# Mutating a minibinder against the toxin RelE

The target was the addiction module toxin RelE, from Bdellovibrionales.

Target sequence: MRRIFIYSPLILKRLAEFAEPEDKARQIENELLNNPESGDVVPATGGVRKFRLPDEGRGKGKRGGIRVFFLDLPHVEKIHLLYLLRKGESTDLAADEKKLLRDLVLILKRESKP

Starting minibinder: MKEEIKLVEKFKELYEFVKENAGKLSSEEVVDILLTLAEYVGKSQYIKNKKYAKKAYSYYMKITKILEKYYLKRGR

Predicted starting complex, target first:
């Protein structure tokens, strides 16, 4: 299975906050390449999914950890890495946040048409 | 307190950028703006000062109105 990973400027900024940003990015990519259909669907966003990774800087993230939000577009072999939430940030997206994600998904799908 | 003021200023800066560049933004720029706005909206849930919360929401509404007009429903 092949995918090109497209990193948003926002997720790049959040990744830079980790001690080893390249290792974290590789971890994210490996998880998605193994299971691109895993993770929970975020309702009302038109296809954004989220999955959890441990925050290994802590060594114990049974409830905490990072949540990665992504959009898989298999017909063009792209995964958009959109957003990252860390431990202590809200795990539930507000309705307005979901609306904004839905709007950006519409734009991304429109651009990905053959 | 200072964090709430900084967040309102971020909303204002984003609004001014969107207003000034309406109709000139690429699709990639609009996606980045929507993601940034989503981050700001998420943080705004923790604003305790009602005056600052109202300011942030006002900017959010202005930004979304411009983006909707130019890029989401009636753009070509």
């Amino acid at each position: 299975m092949r995918r090109i990973f497209i990193y948003s400027p926002l997720i790049l900024k959040r990744l830079a906050e980790f001690a080893e940003p390249e290792d974290k990015a590789r971890q994210i990519e490996n998880e998605l390449l193994n299971n691109p259909e895993s993770g929970d669907v975020v309702p009302a966003t038109g296809g954004v999914r989220k999955f959890r990774l441990p925050d290994e800087g802590r060594g114990k993230g049974k409830r905490g950890g990072i949540r990665v939000f992504f959009l898989d577009l298999p017909h063009v072999e792209k995964i958009h890495l959109l957003y990252l939430l860390r431990k202590g940030e809200s795990t539930d997206l507000a309705a307005d946040e979901k609306k904004l994600l839905r709007d950006l998904v519409l734009i991304l799908k429109r651009e990905s048409k053959p | 307190m200072k964090e709430e003021i900084k967040l309102v200023e971020k909303f204002k800066e984003l609004y001014e950028f969107v207003k000034e560049n309406a109709g000139k933004l690429s699709s990639e720029e609009v996606v980045d703006i929507l993601l940034t706005l989503a981050e700001y909206v998420g943080k705004s849930q923790y604003i305790k000062n009602k005056k600052y919360a109202k300011k942030a929401y006002s900017y959010y509404m202005k930004i979304t109105k411009i983006l909707e007009k130019y890029y989401l429903k009636r753009g070509r």

All structures and binding effects described here were computed, and none were measured.

Round 1. When introduced together into the starting binder, L37→K and E39→R severely impaired predicted binding. Both positions sit in the binder's second helix, where L37 had rested against the target's L100, and E39 against its L10 and Y83. The double mutant could not be placed reliably on the target, so its contacts could not be read. Bringing positive charges up to a largely hydrophobic surface may have been costly, but this round could not divide the blame between them. The starting design remained the parent sequence.

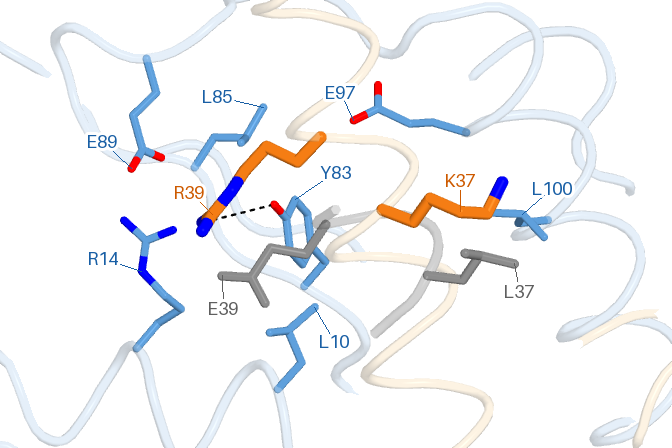
L37→K and E39→R with target residues including L10, Y83 and L100, showing old side chains in gray, new ones in orange and the target's residues in blue. Each close-up shows one of several predicted models, with close polar atoms joined by dashes; only those that persist from model to model count as bonds in the text.

Round 2. In the model, Y57→R appeared to leave the binder better at binding the target. The tyrosine, in the third helix, had only grazed the target's D96, whereas the arginine formed a salt bridge with it. The binder's Y60 lost its hydrogen bond to the same aspartate, but the exchange seemed worthwhile, probably because a long, positively charged side chain suits that acidic spot. R57 became part of the parent sequence.

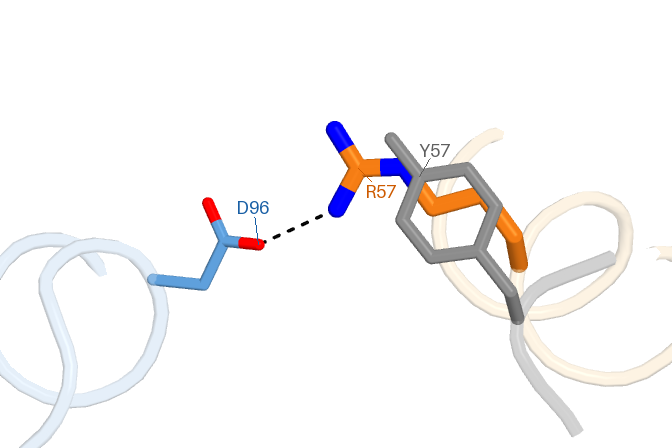
Y57→R on the binder, with the target's D96.

Round 3. Judged against the parent sequence, the E68→D variant's predicted hold on the target was neither firmer nor looser. E68, in the third helix, had made a salt bridge with the target's K99 while lying close to the similarly charged D103. The shorter aspartate lost the bridge and still had the acidic neighbor. That this made so little difference suggested that the bridge had contributed little. E68 stayed.

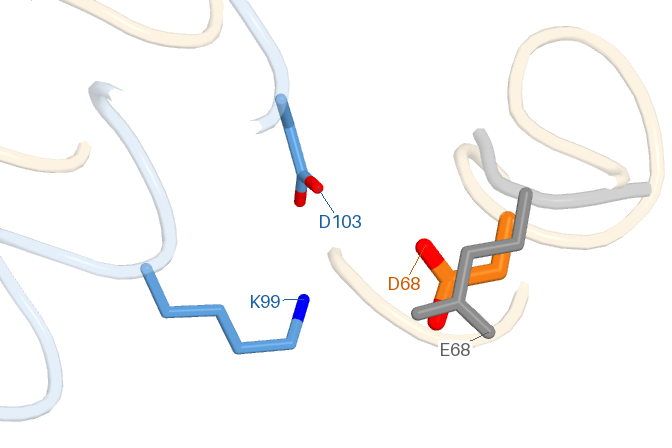
E68→D on the binder, with the target's K99 and D103.

Round 4. It seemed that Y46→L, when placed in the parent sequence, was inconsequential for predicted binding. This second-helix tyrosine had only brushed the target's T91, and the leucine found no lasting partner, as might be expected at the fringe of an interface. The binder's Y60 regained its hydrogen bond to the target's D96, with no evident benefit. The mutation was not carried forward.

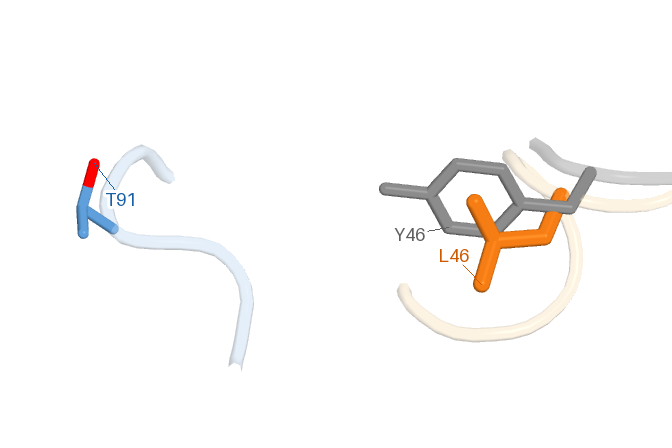
Y46→L on the binder, with the target's T91.

Round 5. Introducing Y60→N impaired predicted binding. From the third helix, the tyrosine had lain against the target's D96 and L100, but the much smaller asparagine kept up no contact with the target. The binder also shifted its position, and its R57 lost the salt bridge to D96. The aromatic ring therefore seemed to do two jobs, covering a hydrophobic residue and helping to seat the binder so that the charged pair could meet. Y60 was retained.

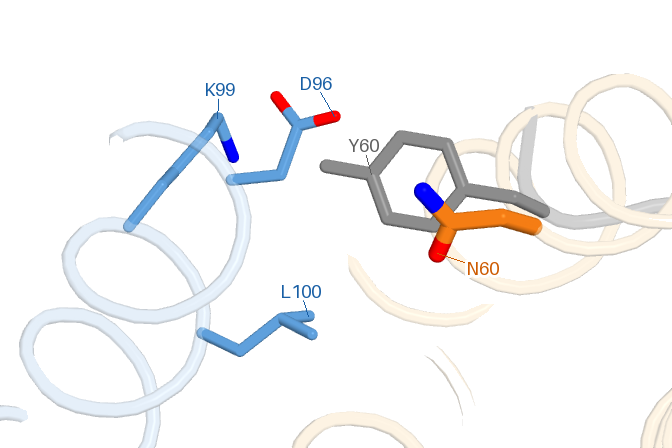
Y60→N on the binder, with the target's D96, K99 and L100.

Round 6. In the model, A38→L appeared to make the binder better at binding the target. The alanine, in the second helix, had reached only the target's L100, while the leucine nestled among L10, Y83, E97, L100 and L101. It probably filled a mostly hydrophobic hollow that a methyl group had left open. Nearby contacts rearranged too: the binder's L35 met the target's S8, E39 formed a salt bridge with K13, and V41 moved from E97 to L100. The binder's V31 and D32 drew away from L108 and P9, respectively. L38 joined R57 in the parent sequence.

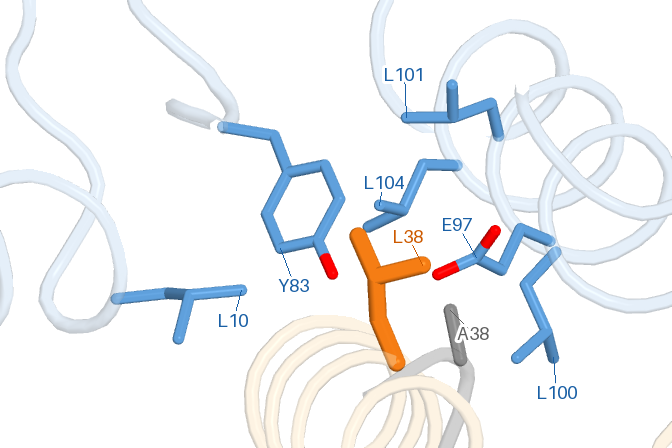
A38→L on the binder, with the target's L10, Y83, E97, L100, L101 and L104.

Round 7. Compared with the parent sequence, the V31→S variant had a computed grip that was neither tighter nor looser. The valine, early in the second helix, had leaned on the target's L104 and I107, and the serine only skimmed these and L108. Giving up hydrophobic contact would usually be expected to cost something, so the contacts did not explain this tolerance. V31 stayed in place.

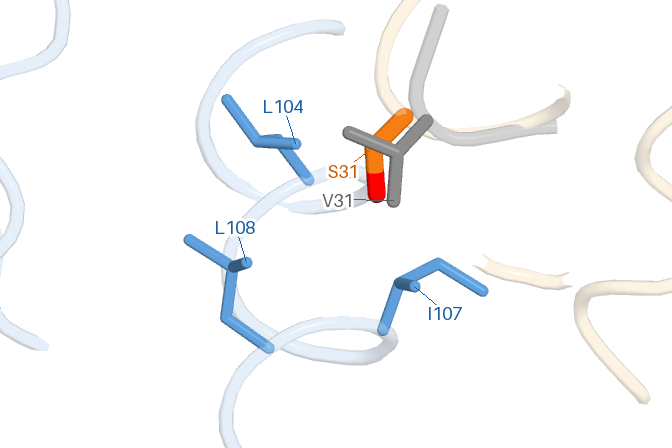
V31→S on the binder, with the target's L104, I107 and L108.

Round 8. It seemed that L35→M and L38→I, placed together in the parent sequence, were unfavorable to predicted binding. Both lie in the second helix. M35 touched the target's S8 and L104, just as the leucine had. I38 kept L10, Y83, L100 and L101 but no longer reached E97. Isoleucine branches closer to the backbone than leucine and may have fitted the hollow less well, although the more flexible methionine could equally have been responsible. Both leucines were kept.

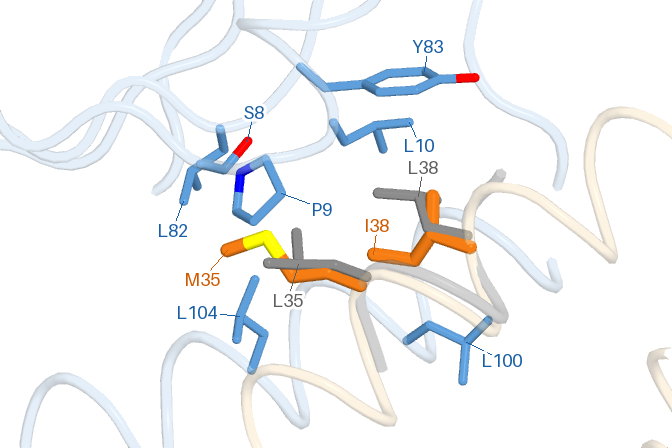
L35→M and L38→I on the binder, with target residues including S8, L10, Y83, L100 and L104.

Round 9. When introduced into the binder, Y46→M had no appreciable effect on predicted binding. In this parent sequence the tyrosine lay in glancing contact with the target's loop residues E89 and S90, and the methionine settled against nothing on the target. A new contact between the binder's last residue, R76, and the target's L106 brought no apparent gain. Together with round 4, this suggested that position 46 was peripheral, and the tyrosine remained.

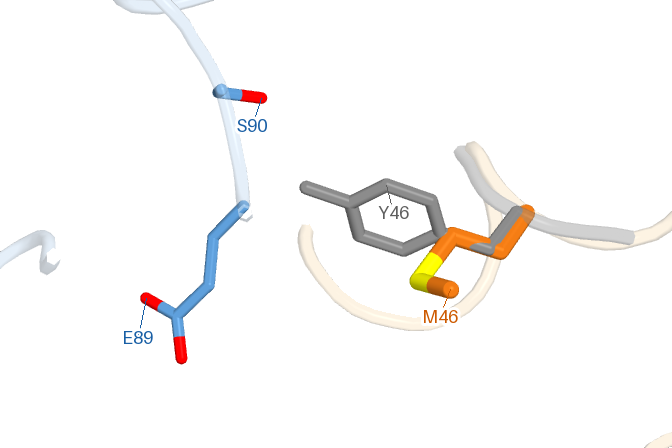
Y46→M on the binder, with the target's E89 and S90.

Round 10. In the model, L34→S together with L38→M appeared to leave the binder worse at binding the target. L34, in the second helix, had covered the target's D103 and L104, but the serine touched only L104. M38 held on to Y83, E97, L100 and L101 while losing L10. Elsewhere, the binder's V31, D32 and V41 returned to the contacts they had made before round 6, while L35 left the target's S8 and L72 left L106. Either a small polar residue at 34 or an unbranched one at 38 could have spoiled the hydrophobic fit, and neither was tested alone. The parent sequence was unchanged.

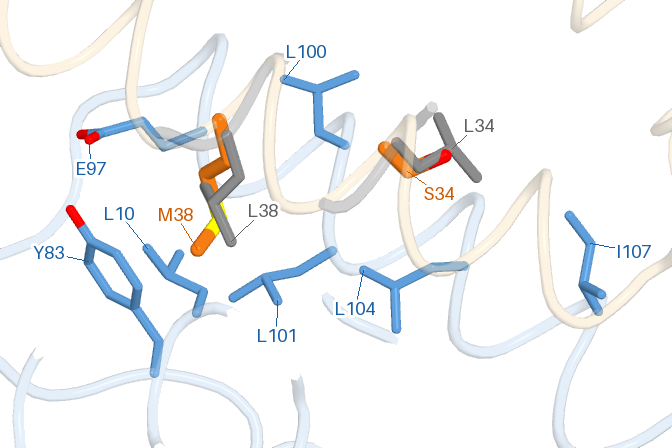
L34→S and L38→M on the binder, with target residues including L10, Y83, L100, L101 and L104.

Round 11. Judged against the parent sequence, the L37→Y variant's predicted hold on the target was far looser. The leucine had sat against the target's L100, and with tyrosine in its place the model found no trustworthy arrangement of the complex. There were thus no new contacts to inspect, but a rigid ring with a polar tip may have been too bulky for the site. L37 was kept.

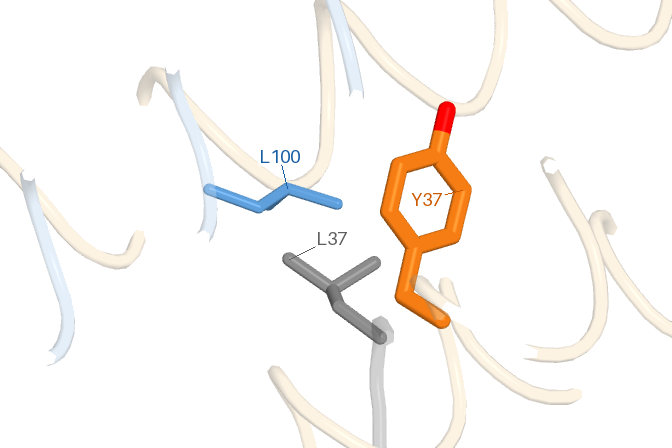
L37→Y on the binder, with the target's L100.

Round 12. It seemed that L37→R was highly unfavorable to predicted binding. The arginine still lay against the target's L100, as the leucine had. The binder's Q45 lost a hydrogen bond to E97 and its L72 lost contact with L106, while Y46 gained a hydrogen bond to the backbone of E89 and Y60 gained one to D96. These mixed changes hardly accounted for so large a drop. Since lysine, tyrosine and arginine had all fared badly here, albeit lysine only in a double mutant, the position probably needed a compact, nonpolar side chain. The leucine stayed again.

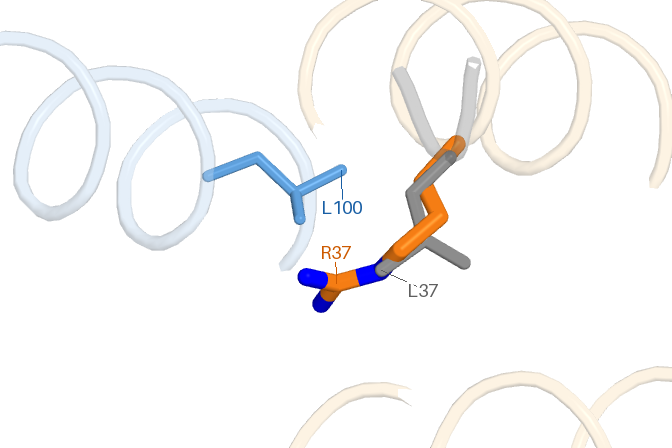
L37→R on the binder, with the target's L100.

Round 13. When introduced together, F17→K and D32→L improved predicted binding. Position 17, in the first helix, had no persistent contact with the target as either residue. In the second helix, D32 had only just reached the target's P9, whereas L32 rested against it, and a leucine is a natural partner for proline's nonpolar ring. The binder's Y60 also recovered its hydrogen bond to D96. The contact with P9 was the most visible explanation, but K17 might have acted indirectly through the binder's fold, so the credit belonged to the pair. Both entered the parent sequence.

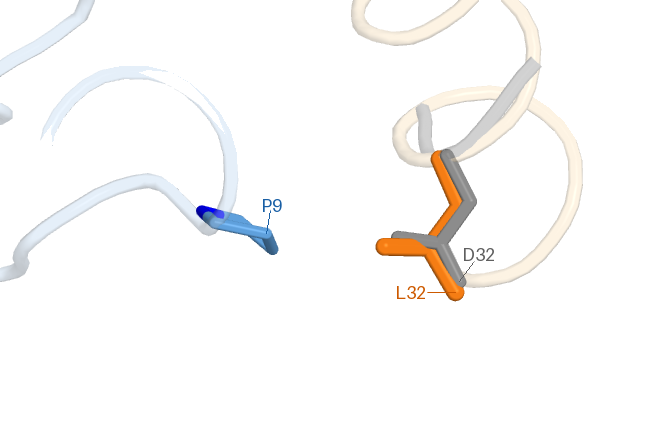
D32→L on the binder, with the target's P9.

Round 14. In the model, E68→H appeared to leave the binder no better or worse at binding the target. The histidine gave up the glutamate's salt bridge with the target's K99, but it replaced the like-charge encounter with D103 by a hydrogen bond and close contact. The binder's Y60 lost its hydrogen bond to D96 once more. These changes may have cancelled out, though with aspartate also tolerated, position 68 may simply have mattered little. E68 was retained.

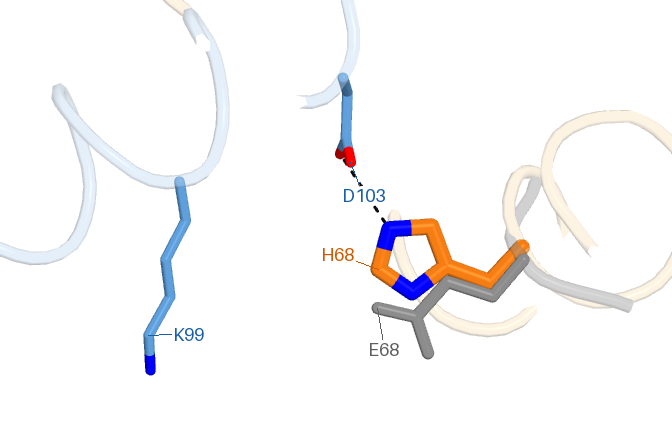
E68→H on the binder, with the target's K99 and D103.

Round 15. Set against the parent sequence, the E39→M variant's computed hold on the target was looser. The glutamate had touched the target's L10 and K13 and formed a salt bridge with the lysine, while the methionine kept only L10. Glutamate probably suited this boundary because its carbon stem could lie against the leucine while its charged tip met the lysine. The poor showing of the round 1 variant with arginine here was consistent with that idea, though it could not confirm it. E39 stayed.

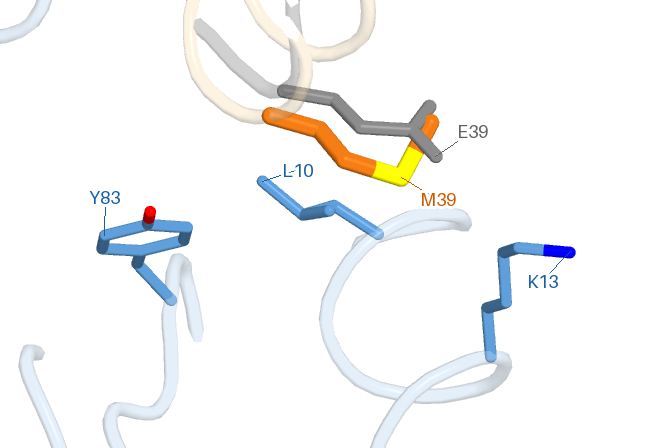
E39→M on the binder, with the target's L10, K13 and Y83.

Round 16. It seemed that L72→I made no real difference to predicted binding. In the loop after the third helix, leucine and isoleucine both rested against the target's D103 and I107. A loop position may accommodate a change in branching fairly easily, provided that size and hydrophobic character are preserved. The mutation was not adopted.

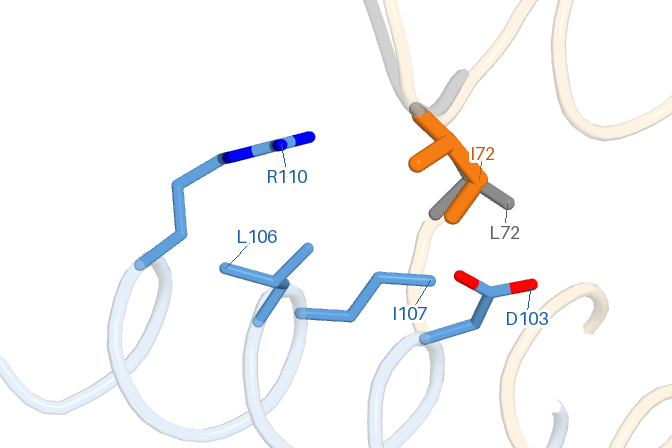
L72→I on the binder, with the target's D103, L106, I107 and R110.

The best design overall was the one from round 13, carrying F17→K, D32→L, A38→L and Y57→R. It was predicted to bind far better than the starting design, and its interface was modelled with confidence.

Final sequence: MKEEIKLVEKFKELYEKVKENAGKLSSEEVVLILLTLLEYVGKSQYIKNKKYAKKARSYYMKITKILEKYYLKRGR

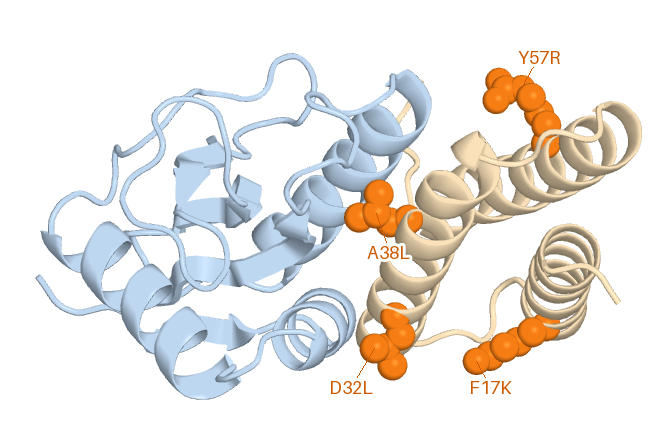
The final complex, with the target in pale blue, the binder in pale orange and the side chains that differ from the start as orange spheres.

For this target, the predictions favored a hydrophobic face on the binder's second helix, centered on L37 against the target's L100 and on L38 in the hollow formed by L10, Y83, E97, L100 and L101. The binder's L32, L34 and L35 extended that face toward the target's P9 and L104, although they were changed only in double mutants and their separate contributions remained uncertain. Around this core, the predictions favored opposite charges, with the binder's R57 meeting D96 and its E39 meeting K13, along with the aromatic Y60 lying across D96 and L100. Positions 31, 46, 68 and 72 tolerated the substitutions tried.

The predictions argued against a positively charged or bulky aromatic residue at 37, a small polar one at 60, and the loss of the acid at 39. They also counselled care in replacing L38, even with a similar hydrophobic residue, though that evidence came from paired mutations.